The target is a NUDIX domain-containing protein from Pseudonocardiaceae.

Target sequence: MNFQFAQKAVVIQDGALLMVRKSAEDPHNPNRWELPGGRMKSHESIDEHLCREIWEEVGLKVAPGRPLSIWSWTMNGGSGAVTVVAVARACDVLDGTITEDNRDEDDYLAESEWVPLDAVLGRDVIPSQEHVLREIVAASLLGASR

Starting minibinder sequence: SSEYSEEVLKSLNKILQKFYEQLDDDEKKEYDEMRKEALKDEDGNPLPSSTPVDVKIQKLKEMFLEAFEKFKDSFGGQHENQ

Computed backbone of the complex, before any changes:
Amino acid sequence: MNFQFAQKAVVIQDGALLMVRKSAEDPHNPNRWELPGGRMKSHESIDEHLCREIWEEVGLKVAPGRPLSIWSWTMNGGSGAVTVVAVARACDVLDGTITEDNRDEDDYLAESEWVPLDAVLGRDVIPSQEHVLREIVAASLLGASR
Amino acid sequence: SSEYSEEVLKSLNKILQKFYEQLDDDEKKEYDEMRKEALKDEDGNPLPSSTPVDVKIQKLKEMFLEAFEKFKDSFGGQHENQ
Repeated sequence: MNFQFAQKAVVIQDGALLMVRKSAEDPHNPNRWELPGGRMKSHESIDEHLCREIWEEVGLKVAPGRPLSIWSWTMNGGSGAVTVVAVARACDVLDGTITEDNRDEDDYLAESEWVPLDAVLGRDVIPSQEHVLREIVAASLLGASR
Repeated sequence: SSEYSEEVLKSLNKILQKFYEQLDDDEKKEYDEMRKEALKDEDGNPLPSSTPVDVKIQKLKEMFLEAFEKFKDSFGGQHENQ
């Protein structure tokens, strides 16, 4: 199977989007910003996976909700081309404040930040997420003005 | 509802097709039923052709998440990239 599935969380509070920056050691997107989340493991439900990823990466307990966006990219691996499909899901914060203390050292992540919606597209974002982030920001600014 | 929404639907269908091609024959049959059910109204009728494209997109996204949960054992675990 040349196919992988990933989930990303869209968490918005007080007009700001939760984002993480890849560390300088990331082999593909060093220092670039993205939505938190990751590749699914086969032993988890889709909700368990996203909840675990968000708790590990940013320390929040979230309730995953409906999908907002889906995209894909292809990358060359040692065993040939791999297609990754990712879904961004709306998530509500149930508890916690952001922390980086729960992270696995192998995740290549640096700081987490609540990024004001009008500043999101000014960050150096992972290219495959740029259109997703543009959609999210546009939709959220319409709702956030309330 | 716009050229943008139609472009999104076309892209989504291409992604769903890539997923579908990874399924075995029995899984494809189940997926086909899931897709058909996702595109029905509450009364079990196919959605009208006038249904807003955004509604179709959302229903297909929700169906995909359900299908992935059902068939996830077909995917090997690997470290996340991008």

All structures and outcomes here are computed, not measured, with each mutation's effect inferred from a predicted interface.

## Mutant 1: L65A

Binder L65, in helix 3, rests against target I46, P67 and R89. How does L65A change affinity?

Prediction: It probably lowers it. A65 only grazes target I46, suggesting that a methyl group is too small to fill this largely nonpolar site.

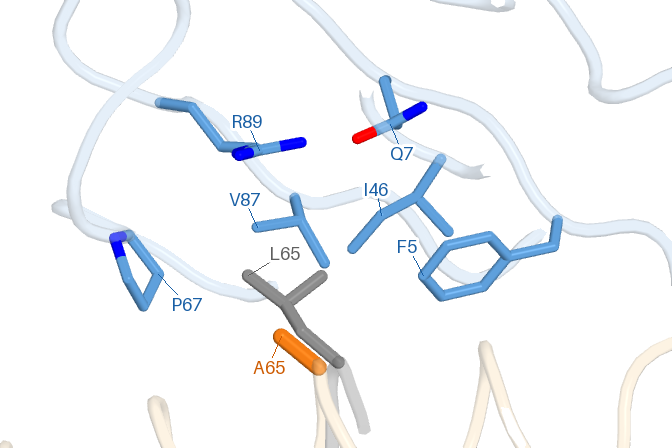
L65A, with the old side chain gray, the new one orange, and target residues including I46, P67 and R89 blue. Here and below, any dashes link polar atoms that lie close in one sampled model; the discussion ignores those that don't recur across predictions.

## Mutant 2: Q78T

Binder loop residue Q78 brushes target R39. Does the Q78T mutant bind less or more avidly than the best design so far?

Prediction: Less avidly. T78 skims target H43 instead. Binder F68 gains some packing while E62, F64 and L65 lose some, so the cost may be indirect.

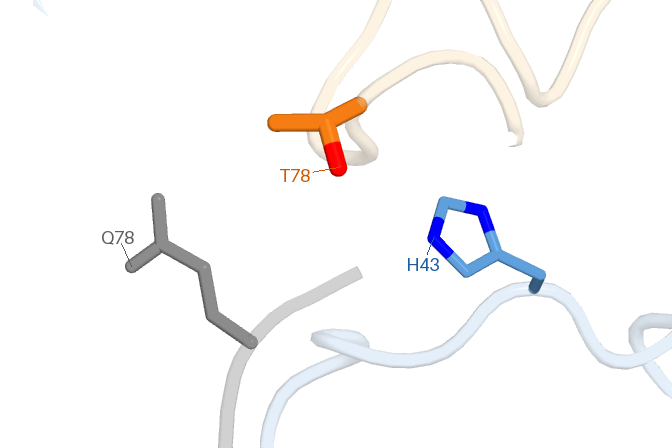
Q78T near target H43, with the old binder overlaid on the new pose.

## Mutant 3: L65W

Binder L65 contacts target I46, P67 and R89. What is the binding outcome of L65W?

Prediction: Impaired binding. W65 keeps those partners, but the binder shifts and its K61, E62 and F64 lose contacts. The bulky indole probably fits poorly here.

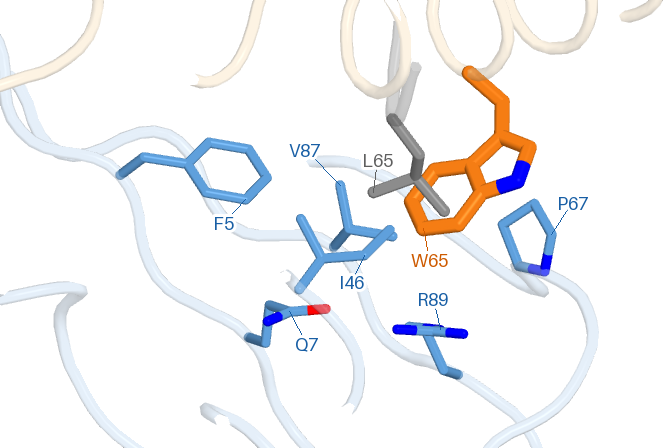
L65W among target I46, P67 and R89.

## Mutant 4: F75W

Binder loop residue F75 lies against target F3. What would you expect from F75W?

Prediction: Weaker binding is likely. The binder docks differently, with W75 on target I46. The larger ring may be hard to accommodate in the original arrangement.

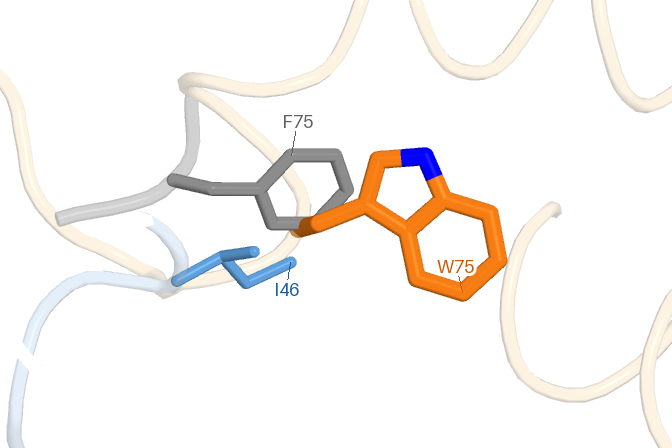
F75W beside target I46, with the old binder overlaid on the new pose.

## Mutant 5: F64K and E80D

Binder F64, in helix 3, nestles among target F5, I70, V85 and V87, while binder loop residue E80 meets target R39. How do F64K and E80D affect the bound state?

Prediction: It is destabilised. The binder shifts, K64 retains only target I70, and D80 has no lasting contact. A charge on a hydrophobic patch is a plausible cause, though neither mutation is isolated.

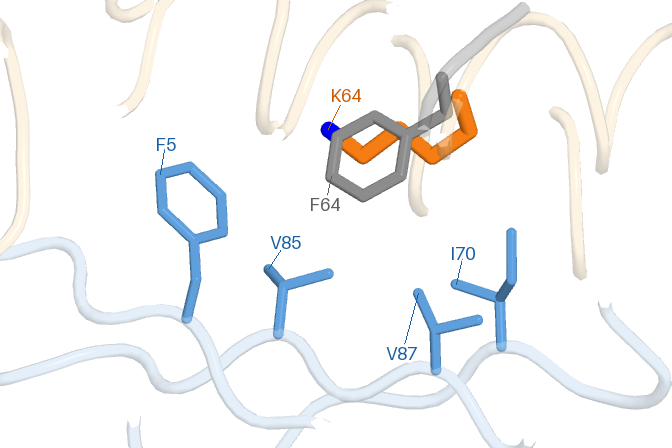
F64K with target F5, I70, V85 and V87.

## Mutant 6: F64D

Binder F64 covers F5, I70, V85 and V87 on the target's strands. What does F64D do to affinity?

Prediction: It probably lowers it sharply. No reliable bound arrangement emerges. Aspartate presumably sacrifices the ring's packing and adds a charge that is costly to bury.

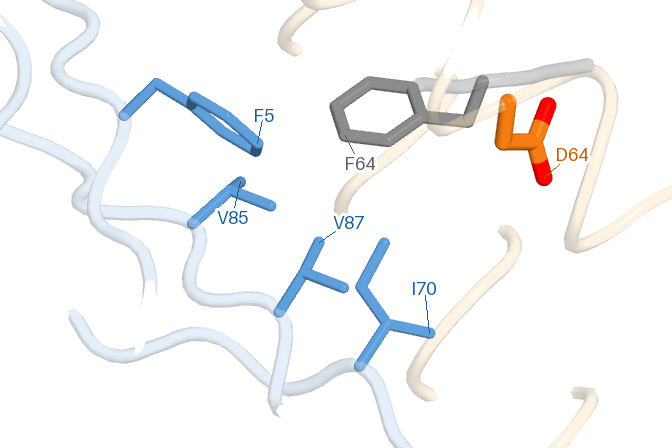
F64D overlaid on the earlier pose, with target F5, I70, V85 and V87.

## Mutant 7: Y4I and K72Y

Binder Y4, in helix 1, touches and hydrogen-bonds to target E135, and binder loop residue K72 bonds to the backbone of target E44. Is binding less or more avid with Y4I and K72Y?

Prediction: Less avid. The binder sits differently, with I4 lacking a steady partner and Y72 against target G65, R66 and P67. Either mutation could be responsible.

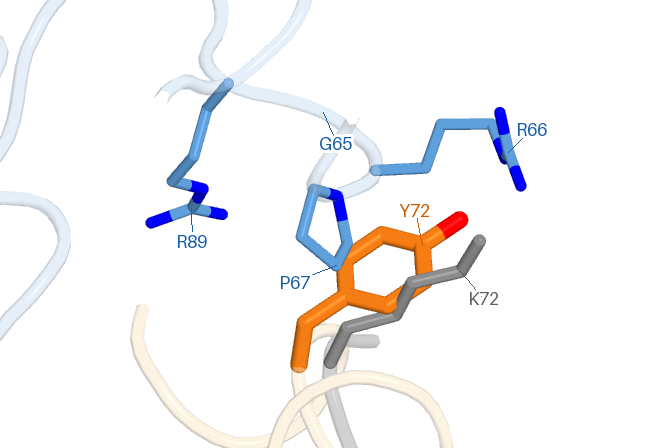
K72Y near target G65, R66 and P67, with the old binder overlaid on the new pose.

## Mutant 8: K72E and E80S

Binder K72 hydrogen-bonds to the backbone of target E44, and binder E80 leans on target R39. How would you characterise binding after K72E and E80S?

Prediction: Improved, and both mutations carry forward. E72 only skims target M40, S42 and E44, S80 has no stable contact, and binder F68 gains packing against target I46. That nonpolar contact might help, but it also appears in the poorer L65A and Q78T mutants, so the gain remains unexplained.

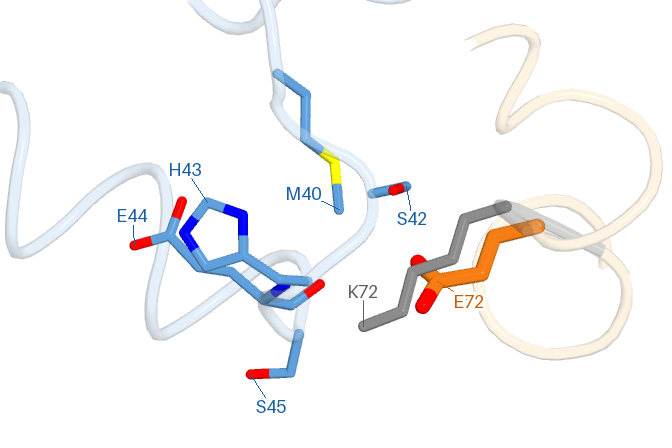
K72E beside target M40, S42 and E44.

## Mutant 9: Q22Y and F75M

Binder Q22, in helix 1, and binder F75 both touch target F3. What should we expect from Q22Y with F75M?

Prediction: Much weaker binding, probably. The binder adopts another pose, where Y22 lies against target R66 and the M75 backbone hydrogen-bonds to it. Leaving target F3 may contribute, but the two mutations' effects cannot be separated.

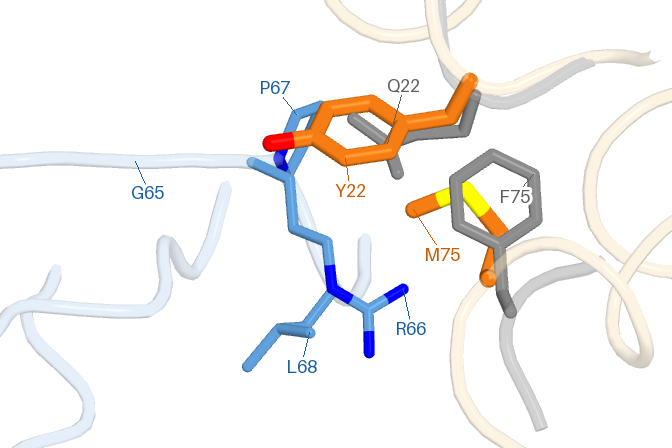
Q22Y and F75M near target R66, with the old binder overlaid on the new pose.

## Mutant 10: L65F and F68I

In binder helix 3, L65 meets target I46, P67 and R89, and F68 meets target F5, M40 and I46. What impact do L65F and F68I have on the bound state?

Prediction: It is strongly destabilised. F65 loses target P67, I68 keeps only target F5, and binder I15, Q58 and K61 also lose contacts. Reshaping two neighbouring side chains probably spoils the helix's fit.

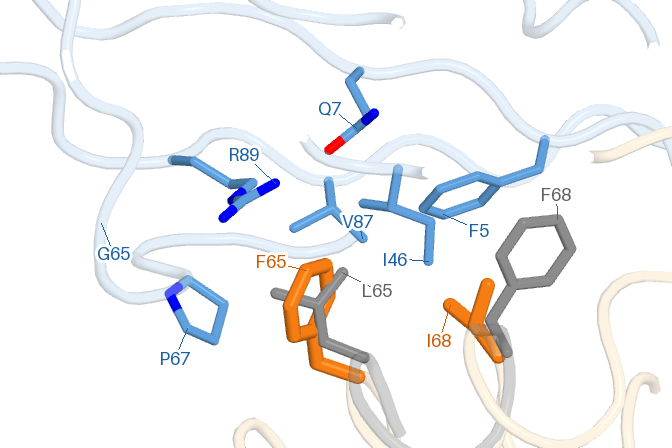
L65F and F68I with target F5, I46, P67 and R89.

## Mutant 11: K61M

Binder K61, in helix 3, lies along target P67, L68 and I70 and hydrogen-bonds to the L68 backbone. How does K61M alter affinity?

Prediction: It probably raises it, and K61M is kept. M61 gives up the hydrogen bond but covers target P67, L68, S69 and I70. Methionine likely offers similar flexible packing without the cost of partly burying a charge.

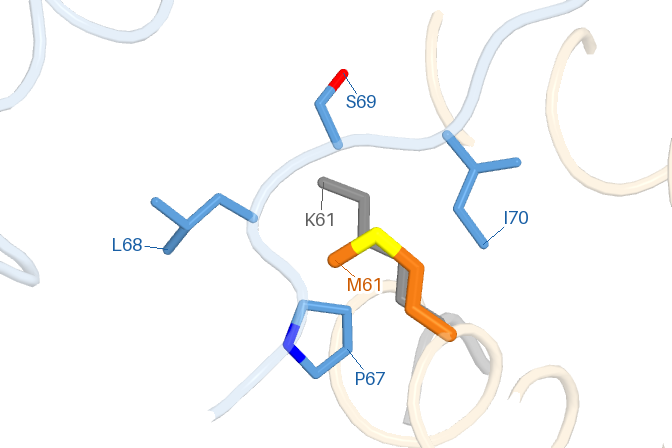
K61M against target P67, L68, S69 and I70.

## Mutant 12: F75L and H79R

In the binder's tail, F75 contacts target F3 and H79 grazes target S42. Do F75L and H79R make binding less or more avid?

Prediction: About equally avid, so neither is kept. L75 brushes target M1, while R79 packs and hydrogen-bonds with target H43. Binder F64 loses target V87, so gains and losses may cancel.

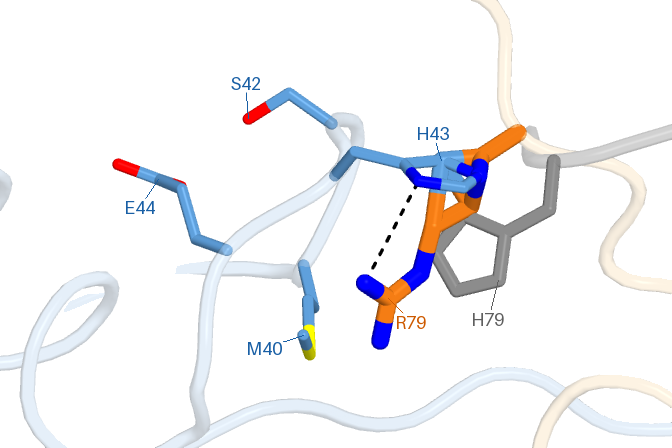
H79R near target S42 and H43.

## Mutant 13: E72K

Binder E72 makes glancing contact with target M40 and E44. What binding outcome follows from E72K, which restores the starting residue?

Prediction: Improved binding, and K72 carries forward. It settles against target M40, and its positive charge may be better suited near target E44. This hints that E80S drove the gain in mutant 8, although E80S is never tried alone and K61M has since been added.

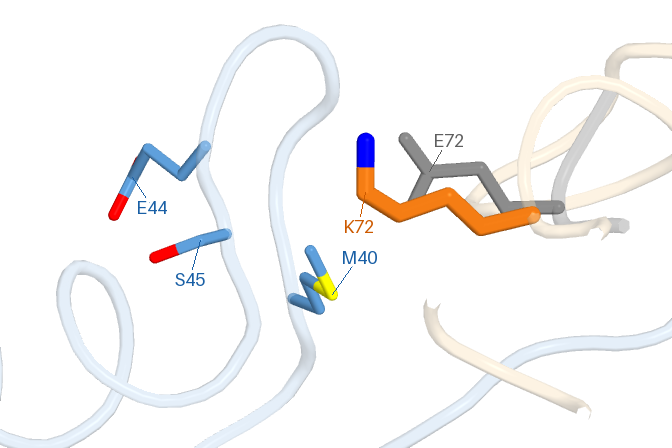
E72K with target M40, E44 and S45.

## Mutant 14: L65F

Binder L65 now touches target F5, I46, P67, V87 and R89. What would you expect from L65F alone?

Prediction: Far weaker binding is likely. F65 keeps only target I46, and the binder shifts, rearranging contacts at its Y4, Q58 and M61. With alanine and tryptophan also faring worse, the site appears to favor leucine's size and branched shape.

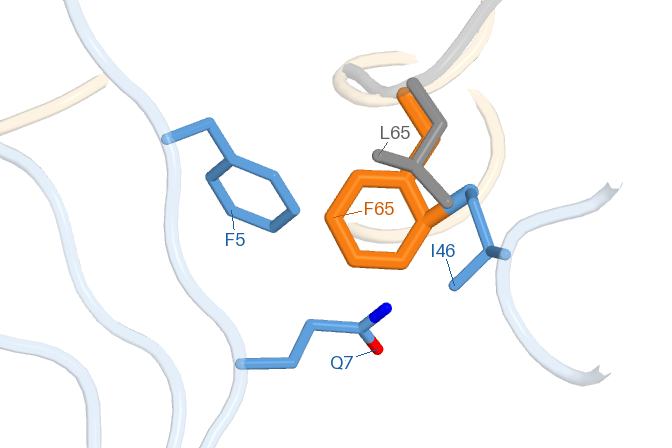
L65F near target F5, Q7 and I46, with the old binder overlaid on the new pose.

## Mutant 15: Y4W

Binder Y4 rests on target E135 and hydrogen-bonds to it. How does Y4W affect the bound state?

Prediction: Its stability is essentially unaltered, and Y4 stays. W4 finds no steady partner, suggesting that the tyrosine's contact contributes little.

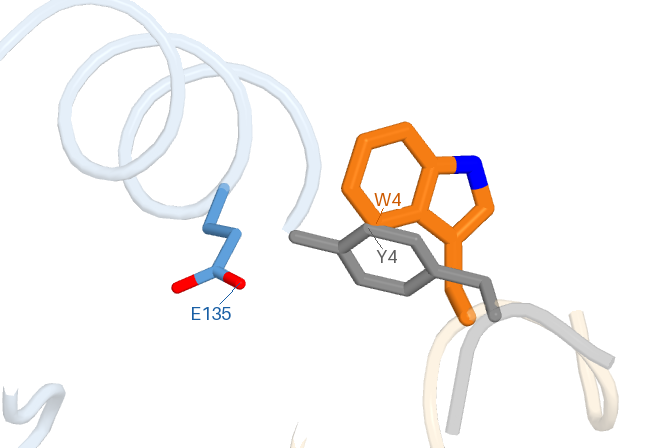
Y4W with target E135.

## Mutant 16: G77D

Binder loop residue G77 has no persistent target contact. How does G77D change affinity?

Prediction: It probably leaves it about the same, and G77 stays. D77 also makes no lasting contact, so its charge presumably remains in water.

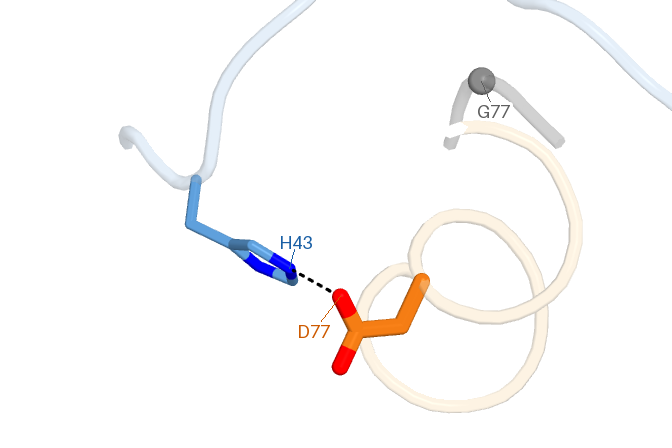
G77D and target H43, with the old binder overlaid on the new pose.

## Mutant 17: F75L

Binder F75 no longer touches the target consistently. Does the F75L mutant bind less or more avidly than the best design so far?

Prediction: About equally avidly, so F75 remains. L75 only brushes target M1 and F3, suggesting that the aromatic ring is dispensable here.

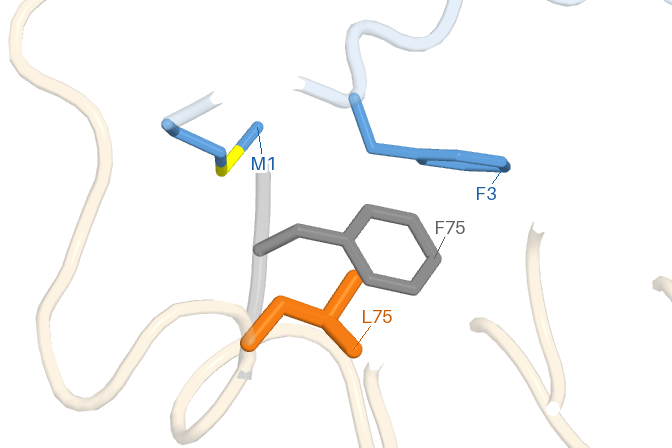
F75L near target M1 and F3.

## What the predictions favor

The best design overall is mutant 13, which differs from the start by K61M and E80S. It has a confidently modelled interface and is predicted to bind far better than the starting design.

Final sequence: SSEYSEEVLKSLNKILQKFYEQLDDDEKKEYDEMRKEALKDEDGNPLPSSTPVDVKIQKLMEMFLEAFEKFKDSFGGQHSNQ

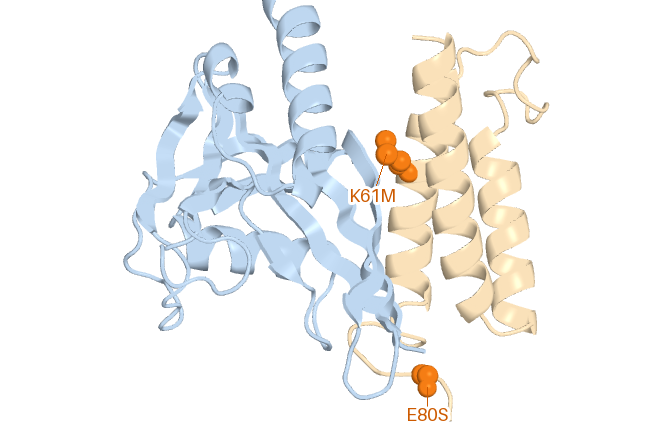
The final complex, with the target pale blue, the binder pale orange, and the side chains changed by K61M and E80S as orange spheres.

The predictions favor a hydrophobic face on binder helix 3, fitted closely to the target's strands and nearby residues. It has flexible, uncharged methionine at 61 along target P67 to I70, phenylalanine at 64 over target F5, I70, V85 and V87, and leucine at 65 among target F5, I46, P67, V87 and R89. Binder F68 extends this face, though it is never mutated alone.

Around that core, binder Q58 and E69 hydrogen-bond to the target backbone, binder L12 and I15 meet target I70, and binder F19 and Q22 cover target F3. Their individual importance is untested. In the binder's tail, the predictions prefer lysine to glutamate at 72, and possibly serine at 80, while Y4W, F75L and G77D make little difference.

The modelled results argue against charge at binder position 64, alanine or large aromatic rings at 65, tryptophan at 75 and threonine at 78. Every mutant that moves the binder from its pose is predicted to bind more weakly, so the favored changes refine the existing fit.